# Mutating a minibinder against an Acinetobacter methyltransferase

Our target is a class I SAM-dependent methyltransferase from Acinetobacter.

Target sequence: MDLYHFEQQMQVLYQQFKAHDLQQKDRLDKYRNIETESAKFLSILIRTQQSQCVLEIGTSTGYSTLWLAQALQQTQGELHTLEIDTQRSQQAQQYAKDFQLHEIIQFHIIDALDFLQHTTQKFDLILLDAERDQYVKYWPYLHQMLKQKGSLLVVDNVISHATQVDDFIQQIQCDSRLLISTLNIGAGLLLVSGYSEDQHDYIDD

Starting binder: HRRSRDDEEEDEEIRELLFILLNIAAPGNESARAFLRTLARDSKLPKVREGARIVLRGLDEGKSEEEIKREIDAMLAQ

The predicted pose of the binder on its target:
């Protein structure tokens, strides 16, 4: 599917998810998808950086997942996406099949902390878009991944929900070798650029 | 020689990335300038590295966004 037709279908899907969220009273019943502007920026970033292996922490119903996968189809890369809710993951898997993107996506129905504790896989780009009160628990593992040269962590909702990510950002700021950028795209994107060189001379051994 | 369709699509994507970052950095967002510095240093694509340098240099020299955009377009046309 070319980019123009993909974007048209994604706009329909976005409106469906937004309409769903407007009808929900409980925050946990909302899908709370990334803004289209932010998803498009991530897509551009993947294509222009030639990303090959991307991790998404927080599949929800697959809105950002489809954007990331479409971009990775162009780079001949792969996507790993983590969601603890079985029904939401199964819904995202069906959308991926409908969009013919399922072959480049690995769907993990798993607690994100469990995945992070056990994975040995390296990722060029990590999108963090999950429950923000969990981010401080993820940080030791994300920090280790960012020691890889050229890696990038992207965190959504950092302007719209700034107080919920303050402690997490303070942890990141403890390592001056990480470059932090906050861009006013969508609901606010934090970009954490990994080390410029591998740090094998320290404790990695 | 004229560039292929794939090259033109890549150039348009690079242009879009650089224009987004320029629009954020030009009002004084130092975070966007910091990210442009990482692109200039570390991007796998030579046109992204050079485009990031064009943005950073243009902002440092006080060029208008329109002048910087024209330099980016000229670089991409090479």
């Amino acid at each position: 599917m070319d980019l123009y037709h993909f974007e048209q279908q994604m706009q329909v899907l976005y409106q469906q998810f937004k309409a769903h969220d407007l009808q929900q009273k409980d925050r946990l019943d909302k899908y709370r998808n990334i803004e289209t502007e932010s998803a498009k920026f991530l897509s551009i970033l993947i294509r222009t950086q030639q990303s090959q292996c991307v991790l998404e922490i927080g599949t929800s119903t697959g809105y950002s997942t489809l954007w990331l996968a479409q971009a990775l189809q162009q780079t001949q890369g792969e996507l790993h996406t983590l969601e603890i809710d079985t029904q939401r993951s199964q819904q995202a898997q069906q959308y991926a099949k409908d969009f013919q993107l399922h072959e480049i996506i690995q769907f993990h129905i798993i607690d994100a902390l469990d995945f992070l504790q056990h994975t040995t896989q390296k990722f060029d780009l990590i999108l963090l878009d999950a429950e923000r009160d969990q981010y401080v628990k993820y940080w030791p593992y994300l920090h280790q991944m960012l020691k890889q040269k050229g890696s990038l962590l992207v965190v959504d909702n950092v302007i719209s929900h700034a107080t919920q990510v303050d402690d997490f950002i303070q942890q990141i700021q403890c390592d001056s070798r990480l470059l932090i950028s906050t861009l006013n795209i969508g609901a606010g994107l934090l970009l954490v650029s990994g080390y410029s060189e591998d740090q094998h001379d320290y404790i990695d051994d | 020689h004229r560039r292929s369709r794939d090259d033109e699509e890549e150039d348009e994507e690079i242009r879009e990335l650089l224009f987004i970052l320029l629009n954020i950095a030009a009002p004084g967002n130092e975070s966007a300038r910091a990210f442009l510095r990482t692109l200039a240093r570390d991007s796998k694509l030579p046109k992204v590295r050079e485009g990031a340098r064009i943005v950073l240099r243009g902002l440092d020299e006080g060029k208008s966004e329109e002048e910087i955009k024209r330099e980016i377009d000229a670089m991409l046309a090479q």

The structures are computed models, so every binding effect is a prediction, not a measurement.

## 1. L21→I + A32→L + R41→H + K44→G

We examine binding for L21→I + A32→L + R41→H + K44→G, and the predicted result is a large loss against the incumbent, our starting design. In its first helix, L21 rests against target F41, while the other three residues only graze the target. The variant cannot be placed reliably, and we cannot single out a cause.

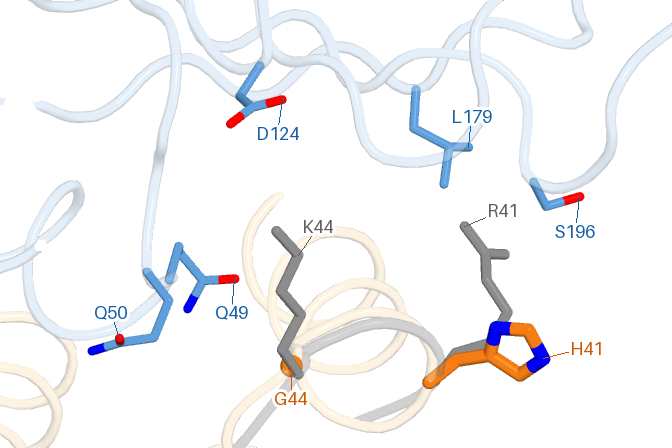
R41→H and K44→G, overlaid on the earlier pose near target Q49, Q50 and S196, with old side chains gray, new ones orange and target residues blue. In every panel, a dashed line is a polar contact in that particular model; the text follows the consensus of the predictions, so the two can differ.

## 2. L17→I

Relative to the incumbent, L17→I is predicted to bind far worse. L17, in the first helix, nestles among target F41, I44 and T48, and with isoleucine the binding mode becomes uncertain. Isoleucine is just as greasy but branches nearer the backbone, so shape seems to matter here.

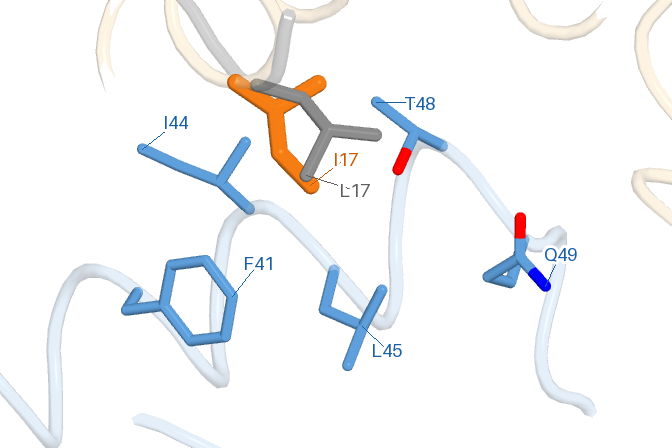
L17→I beside target F41, I44 and T48.

## 3. L21→F

If we introduce L21→F, we see much looser predicted binding. The ring keeps target F41 and reaches target L183, but binder L17 loses F41, and binder F35 loses target L45. The extra bulk may be prying its neighbors away.

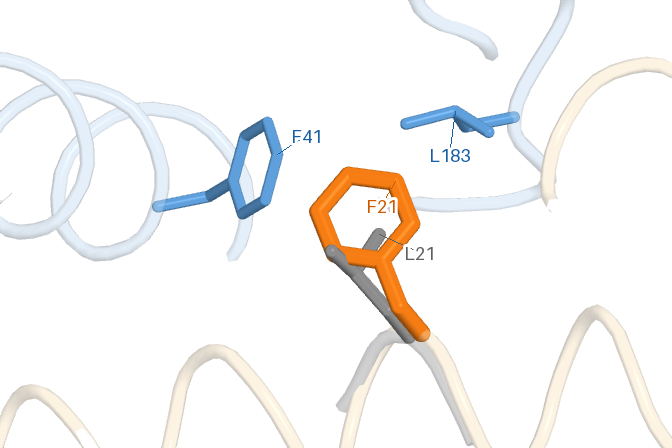
L21→F with target F41 and L183.

## 4. N29→F + S31→N + F35→W + S43→A

For N29→F + S31→N + F35→W + S43→A, the computed result is a large loss. In the second helix, S31 hydrogen-bonds to target S181 and T182, and F35 lies against target L45 and L191; loop residues N29 and S43 are peripheral. No dependable pose emerges. Enlarging two interface residues could cause crowding, but neither is isolated here.

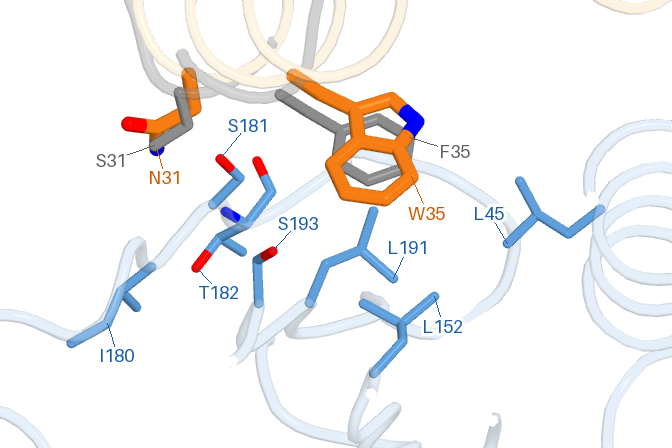
F35→W and S31→N near target L45, S181, T182 and L191.

## 5. L21→W

Compared with the incumbent, L21→W is expected to bind much worse. Where leucine meets target F41, we now have a large double ring, and the model cannot settle on a complex. As with phenylalanine, we suspect a shortage of room.

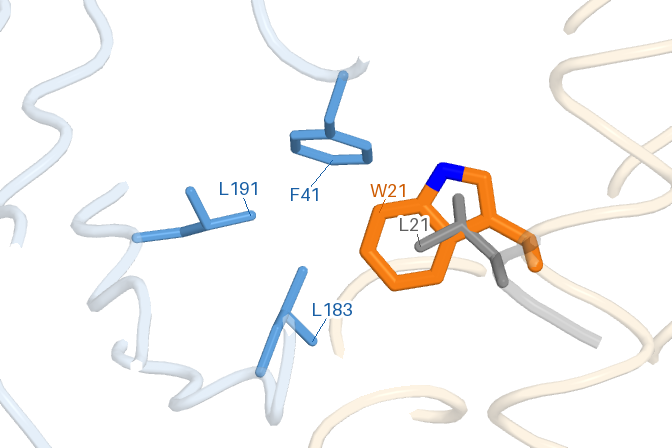
L21→W near target F41, L183 and L191.

## 6. S31→T

With S31→T, we expect looser binding. Threonine preserves the hydrogen bonds to target S181 and T182 but no longer fits snugly against T182, perhaps because of its added methyl. Elsewhere, binder F35 gains target L152 and a backbone hydrogen bond to S181, and binder T38 bonds to target S193. Those gains leave the decline hard to explain from contacts alone.

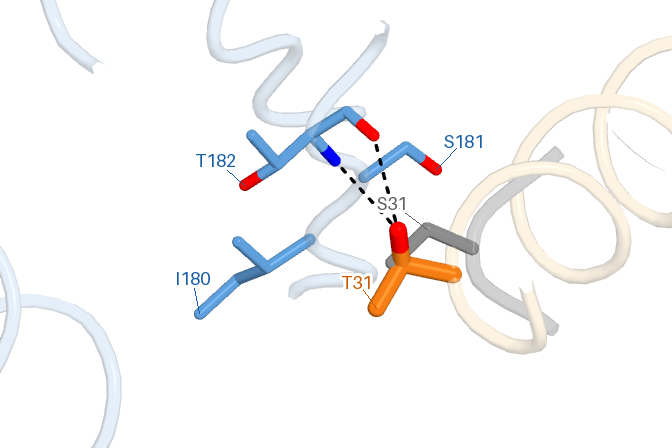
S31→T beside target I180, S181 and T182.

## 7. I20→F

We examine I20→F, and the prediction is a large loss. I20, in the first helix, also leans on target F41. We might imagine two rings stacking, but the variant has no trustworthy placement, suggesting that this spot prefers isoleucine's compact shape.

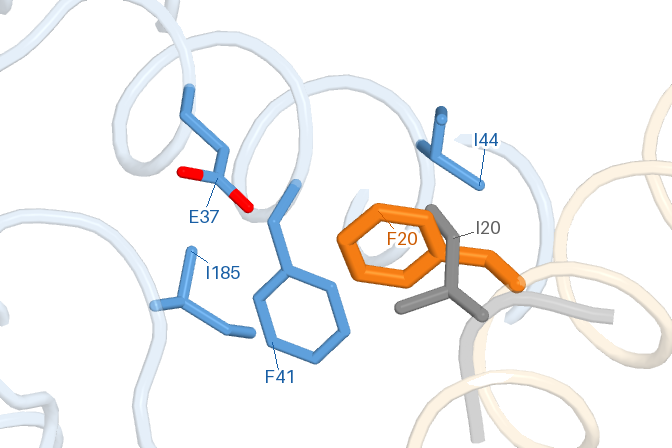
I20→F near target F41, I44 and I185.

## 8. L21→H

Against the incumbent, L21→H is predicted to bind far worse. Leucine's contact with target F41 gives way to an unresolved pose. Histidine is both flat and polar, and together with the other rings, it suggests that this position needs an aliphatic side chain.

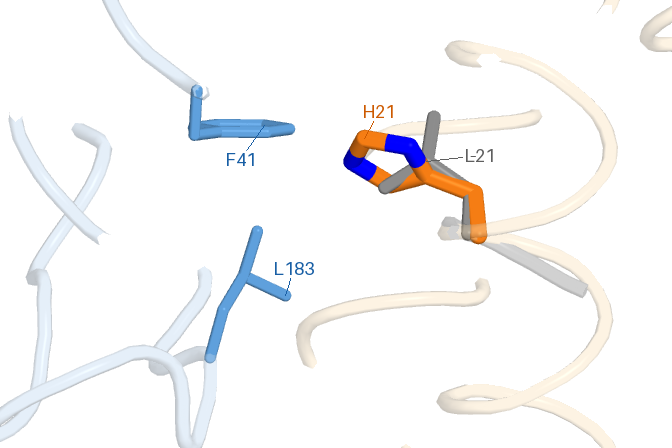
L21→H, overlaid on the earlier pose beside target F41 and L183.

## 9. E16→R + S43→N + L45→N + G51→L

If we introduce E16→R + S43→N + L45→N + G51→L, modelled binding is much looser. Arginine keeps the contact with target I44, position 43 stays marginal, and position 51, in the third helix, stays off the interface. Binder L45, a loop residue, sits against target T48 and Q50, whereas asparagine only brushes T48. That lost cover may outweigh new contacts from the second helix, though any of the mutations could contribute.

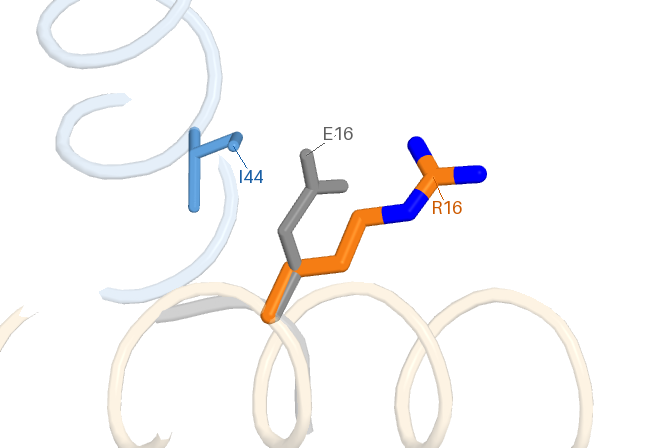
E16→R next to target I44.

## 10. I24→L

For I24→L, the predicted result is a gain over the incumbent. Both side chains reach from the first helix to target L183 and I185, but leucine generally suits a helix better and may seat more comfortably. Binder F35 adds a backbone hydrogen bond to target S181, and binder S43 bonds to target Q49, while binder S31 eases away from S181. We carry this variant forward as the incumbent.

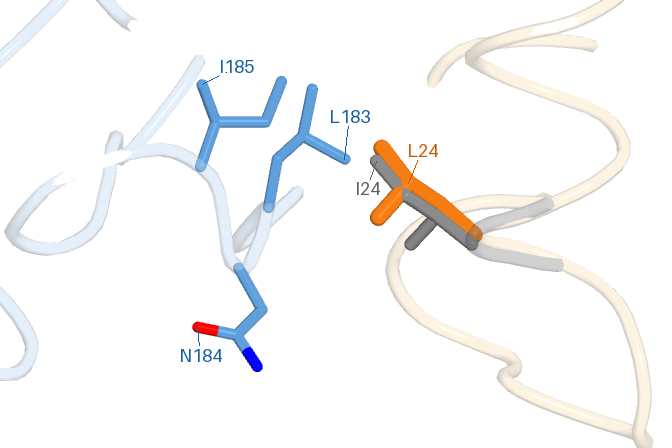
I24→L with target L183, N184 and I185.

## 11. E16→Q + I20→T + L24→F + D42→M

Relative to the new incumbent, E16→Q + I20→T + L24→F + D42→M is expected to bind far worse. Glutamine hardly reaches target I44, threonine offers target F41 a more polar surface, and phenylalanine trades target L183 for N184. In the second helix, methionine keeps target K149 and adds S196, but removes a negative charge beside that lysine. Any of these might be costly.

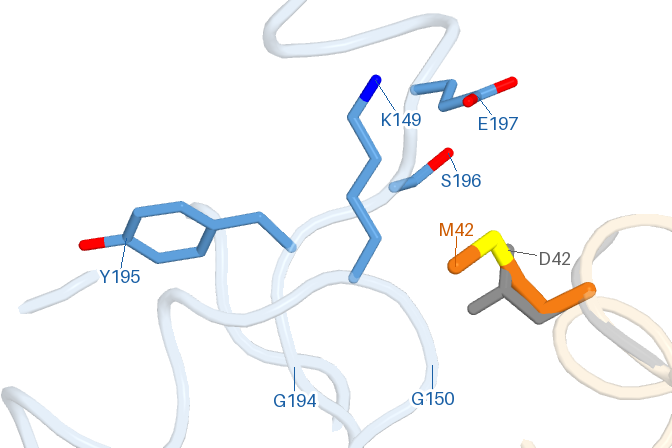
D42→M near target K149 and S196.

## 12. L17→R + L21→P + L24→V + S43→E

With L17→R + L21→P + L24→V + S43→E, we expect much looser binding. These mutations replace the leucines facing target F41, I44, L183 and I185, and the serine bonded to target Q49. The model offers no reliable complex. A charge in a greasy patch and a proline within a helix are both plausible causes.

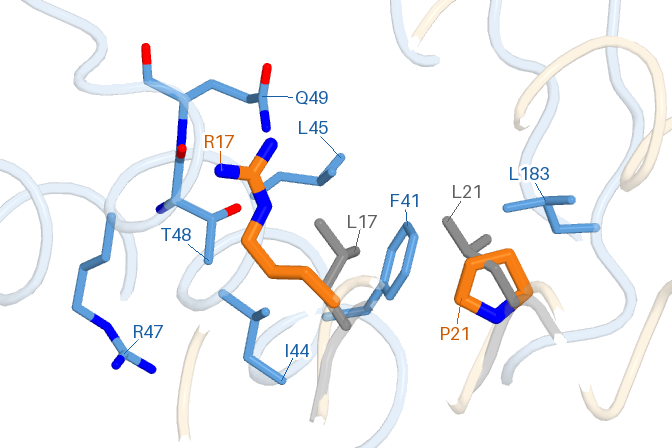
L17→R and L21→P, overlaid on the earlier pose near target F41, I44, T48 and L183.

## 13. T38→V

We examine T38→V, and the predicted result is rough parity with the incumbent. Swapping a hydroxyl for a methyl in the second helix gives up the hydrogen bond to target S193, keeps contact with that serine, and adds target L179. The trade appears even, and we keep the incumbent.

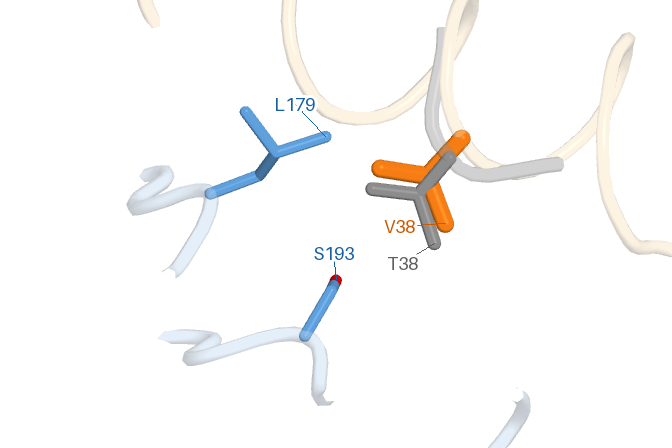
T38→V with target L179 and S193.

## 14. E13→D + A34→E + S43→D + L45→N

Compared with the incumbent, E13→D + A34→E + S43→D + L45→N is predicted to bind much worse. In the incumbent, first-helix E13 forms a salt bridge with target R47, A34 skims the target strand around I180, S43 bonds to target Q49, and L45 covers target T48 and Q50. The variant's position is uncertain. Notice that L45→N also appears in step 9, though again in company.

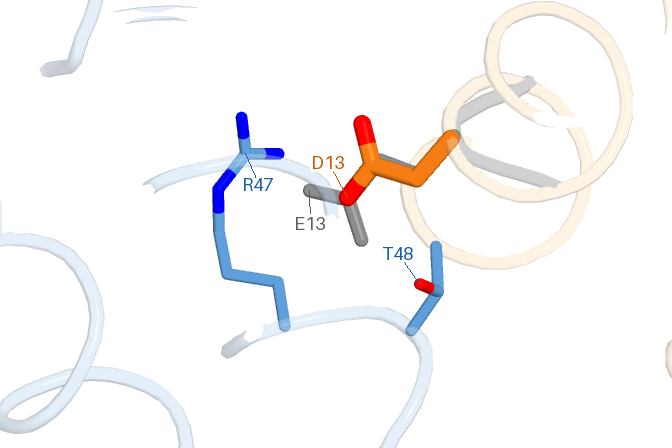
E13→D, overlaid on the earlier pose near target R47 and T48.

## 15. E13→Y + I14→V + I20→V + F35→H

If we introduce E13→Y + I14→V + I20→V + F35→H, we see far looser predicted binding. We remove the charge facing target R47, trim the side chains near target T48 and F41, and put a polar ring where F35 meets target L45, L152 and L191. With no credible pose, we cannot apportion the loss.

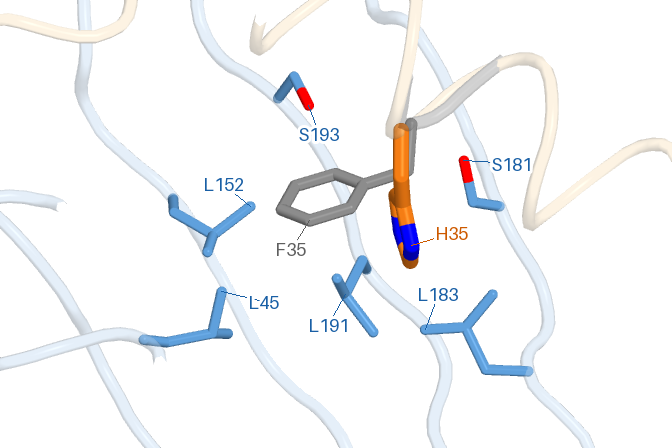
F35→H, overlaid on the earlier pose near target L45, L152 and L191.

## 16. F35→H

For F35→H alone, the computed result is a large loss. Again the binder has no secure placement, so this mutation could by itself account for step 15. The pocket formed by target L45, L152 and L191 is all leucine, and presumably offers histidine's nitrogens no partner.

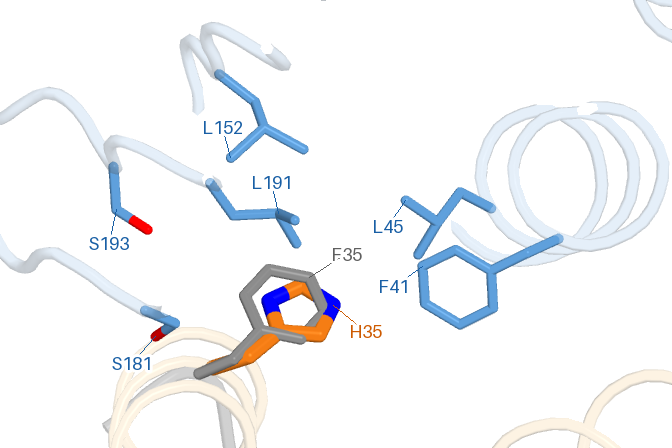
F35→H alone, overlaid on the earlier pose among target F41, L45, L152 and L191.

## 17. R2→P + E12→A + E13→D + T38→V

Relative to the incumbent, R2→P + E12→A + E13→D + T38→V is predicted to bind better. Positions 2 and 12 make no lasting target contact before or after. Aspartate keeps the salt bridge to target R47, valine meets target L179 and S193, and binder S31 settles back against target S181. Since T38→V alone is modelled as roughly neutral, the other mutations or their combination presumably matter, but the contacts do not tell us how. We carry all four forward.

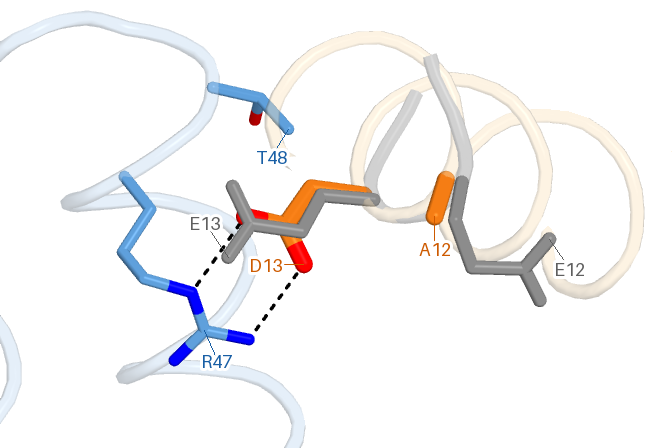
E13→D and E12→A near target R47 and T48.

## What this target wants

Our best design carries R2→P + E12→A + E13→D + I24→L + T38→V. It is predicted to bind far better than the start, with a confidently modelled interface.

Final binder: HPRSRDDEEEDADIRELLFILLNLAAPGNESARAFLRVLARDSKLPKVREGARIVLRGLDEGKSEEEIKREIDAMLAQ

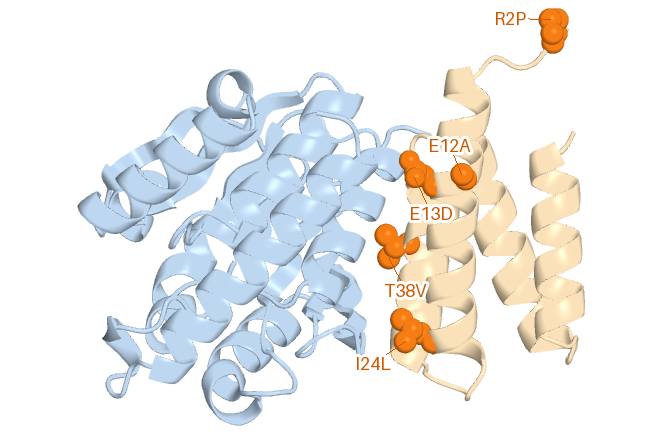
The final complex, with the target pale blue, the binder pale orange and side chains that differ from the start as orange spheres.

The predictions favor a closely fitted hydrophobic core. On the binder's first helix, that means L17, I20 and L21 around target F41, and L24 against target L183 and I185. On the second, it means F35 among target L45, L152 and L191, and a small serine at 31 bonding to target S181 and T182. Position 38 accepts threonine or valine.

Around the rim, the favored designs keep an acid at 13 for target R47, E16 against target I44, D42 beside target K149, and binder L45 over target T48 and Q50, though none of these is tested alone.

The predictions argue against rings at 20 or 21, histidine at 35, isoleucine at 17 and threonine at 31. Shape seems to count as much as greasiness: leucine is favored over isoleucine at both 17 and 24.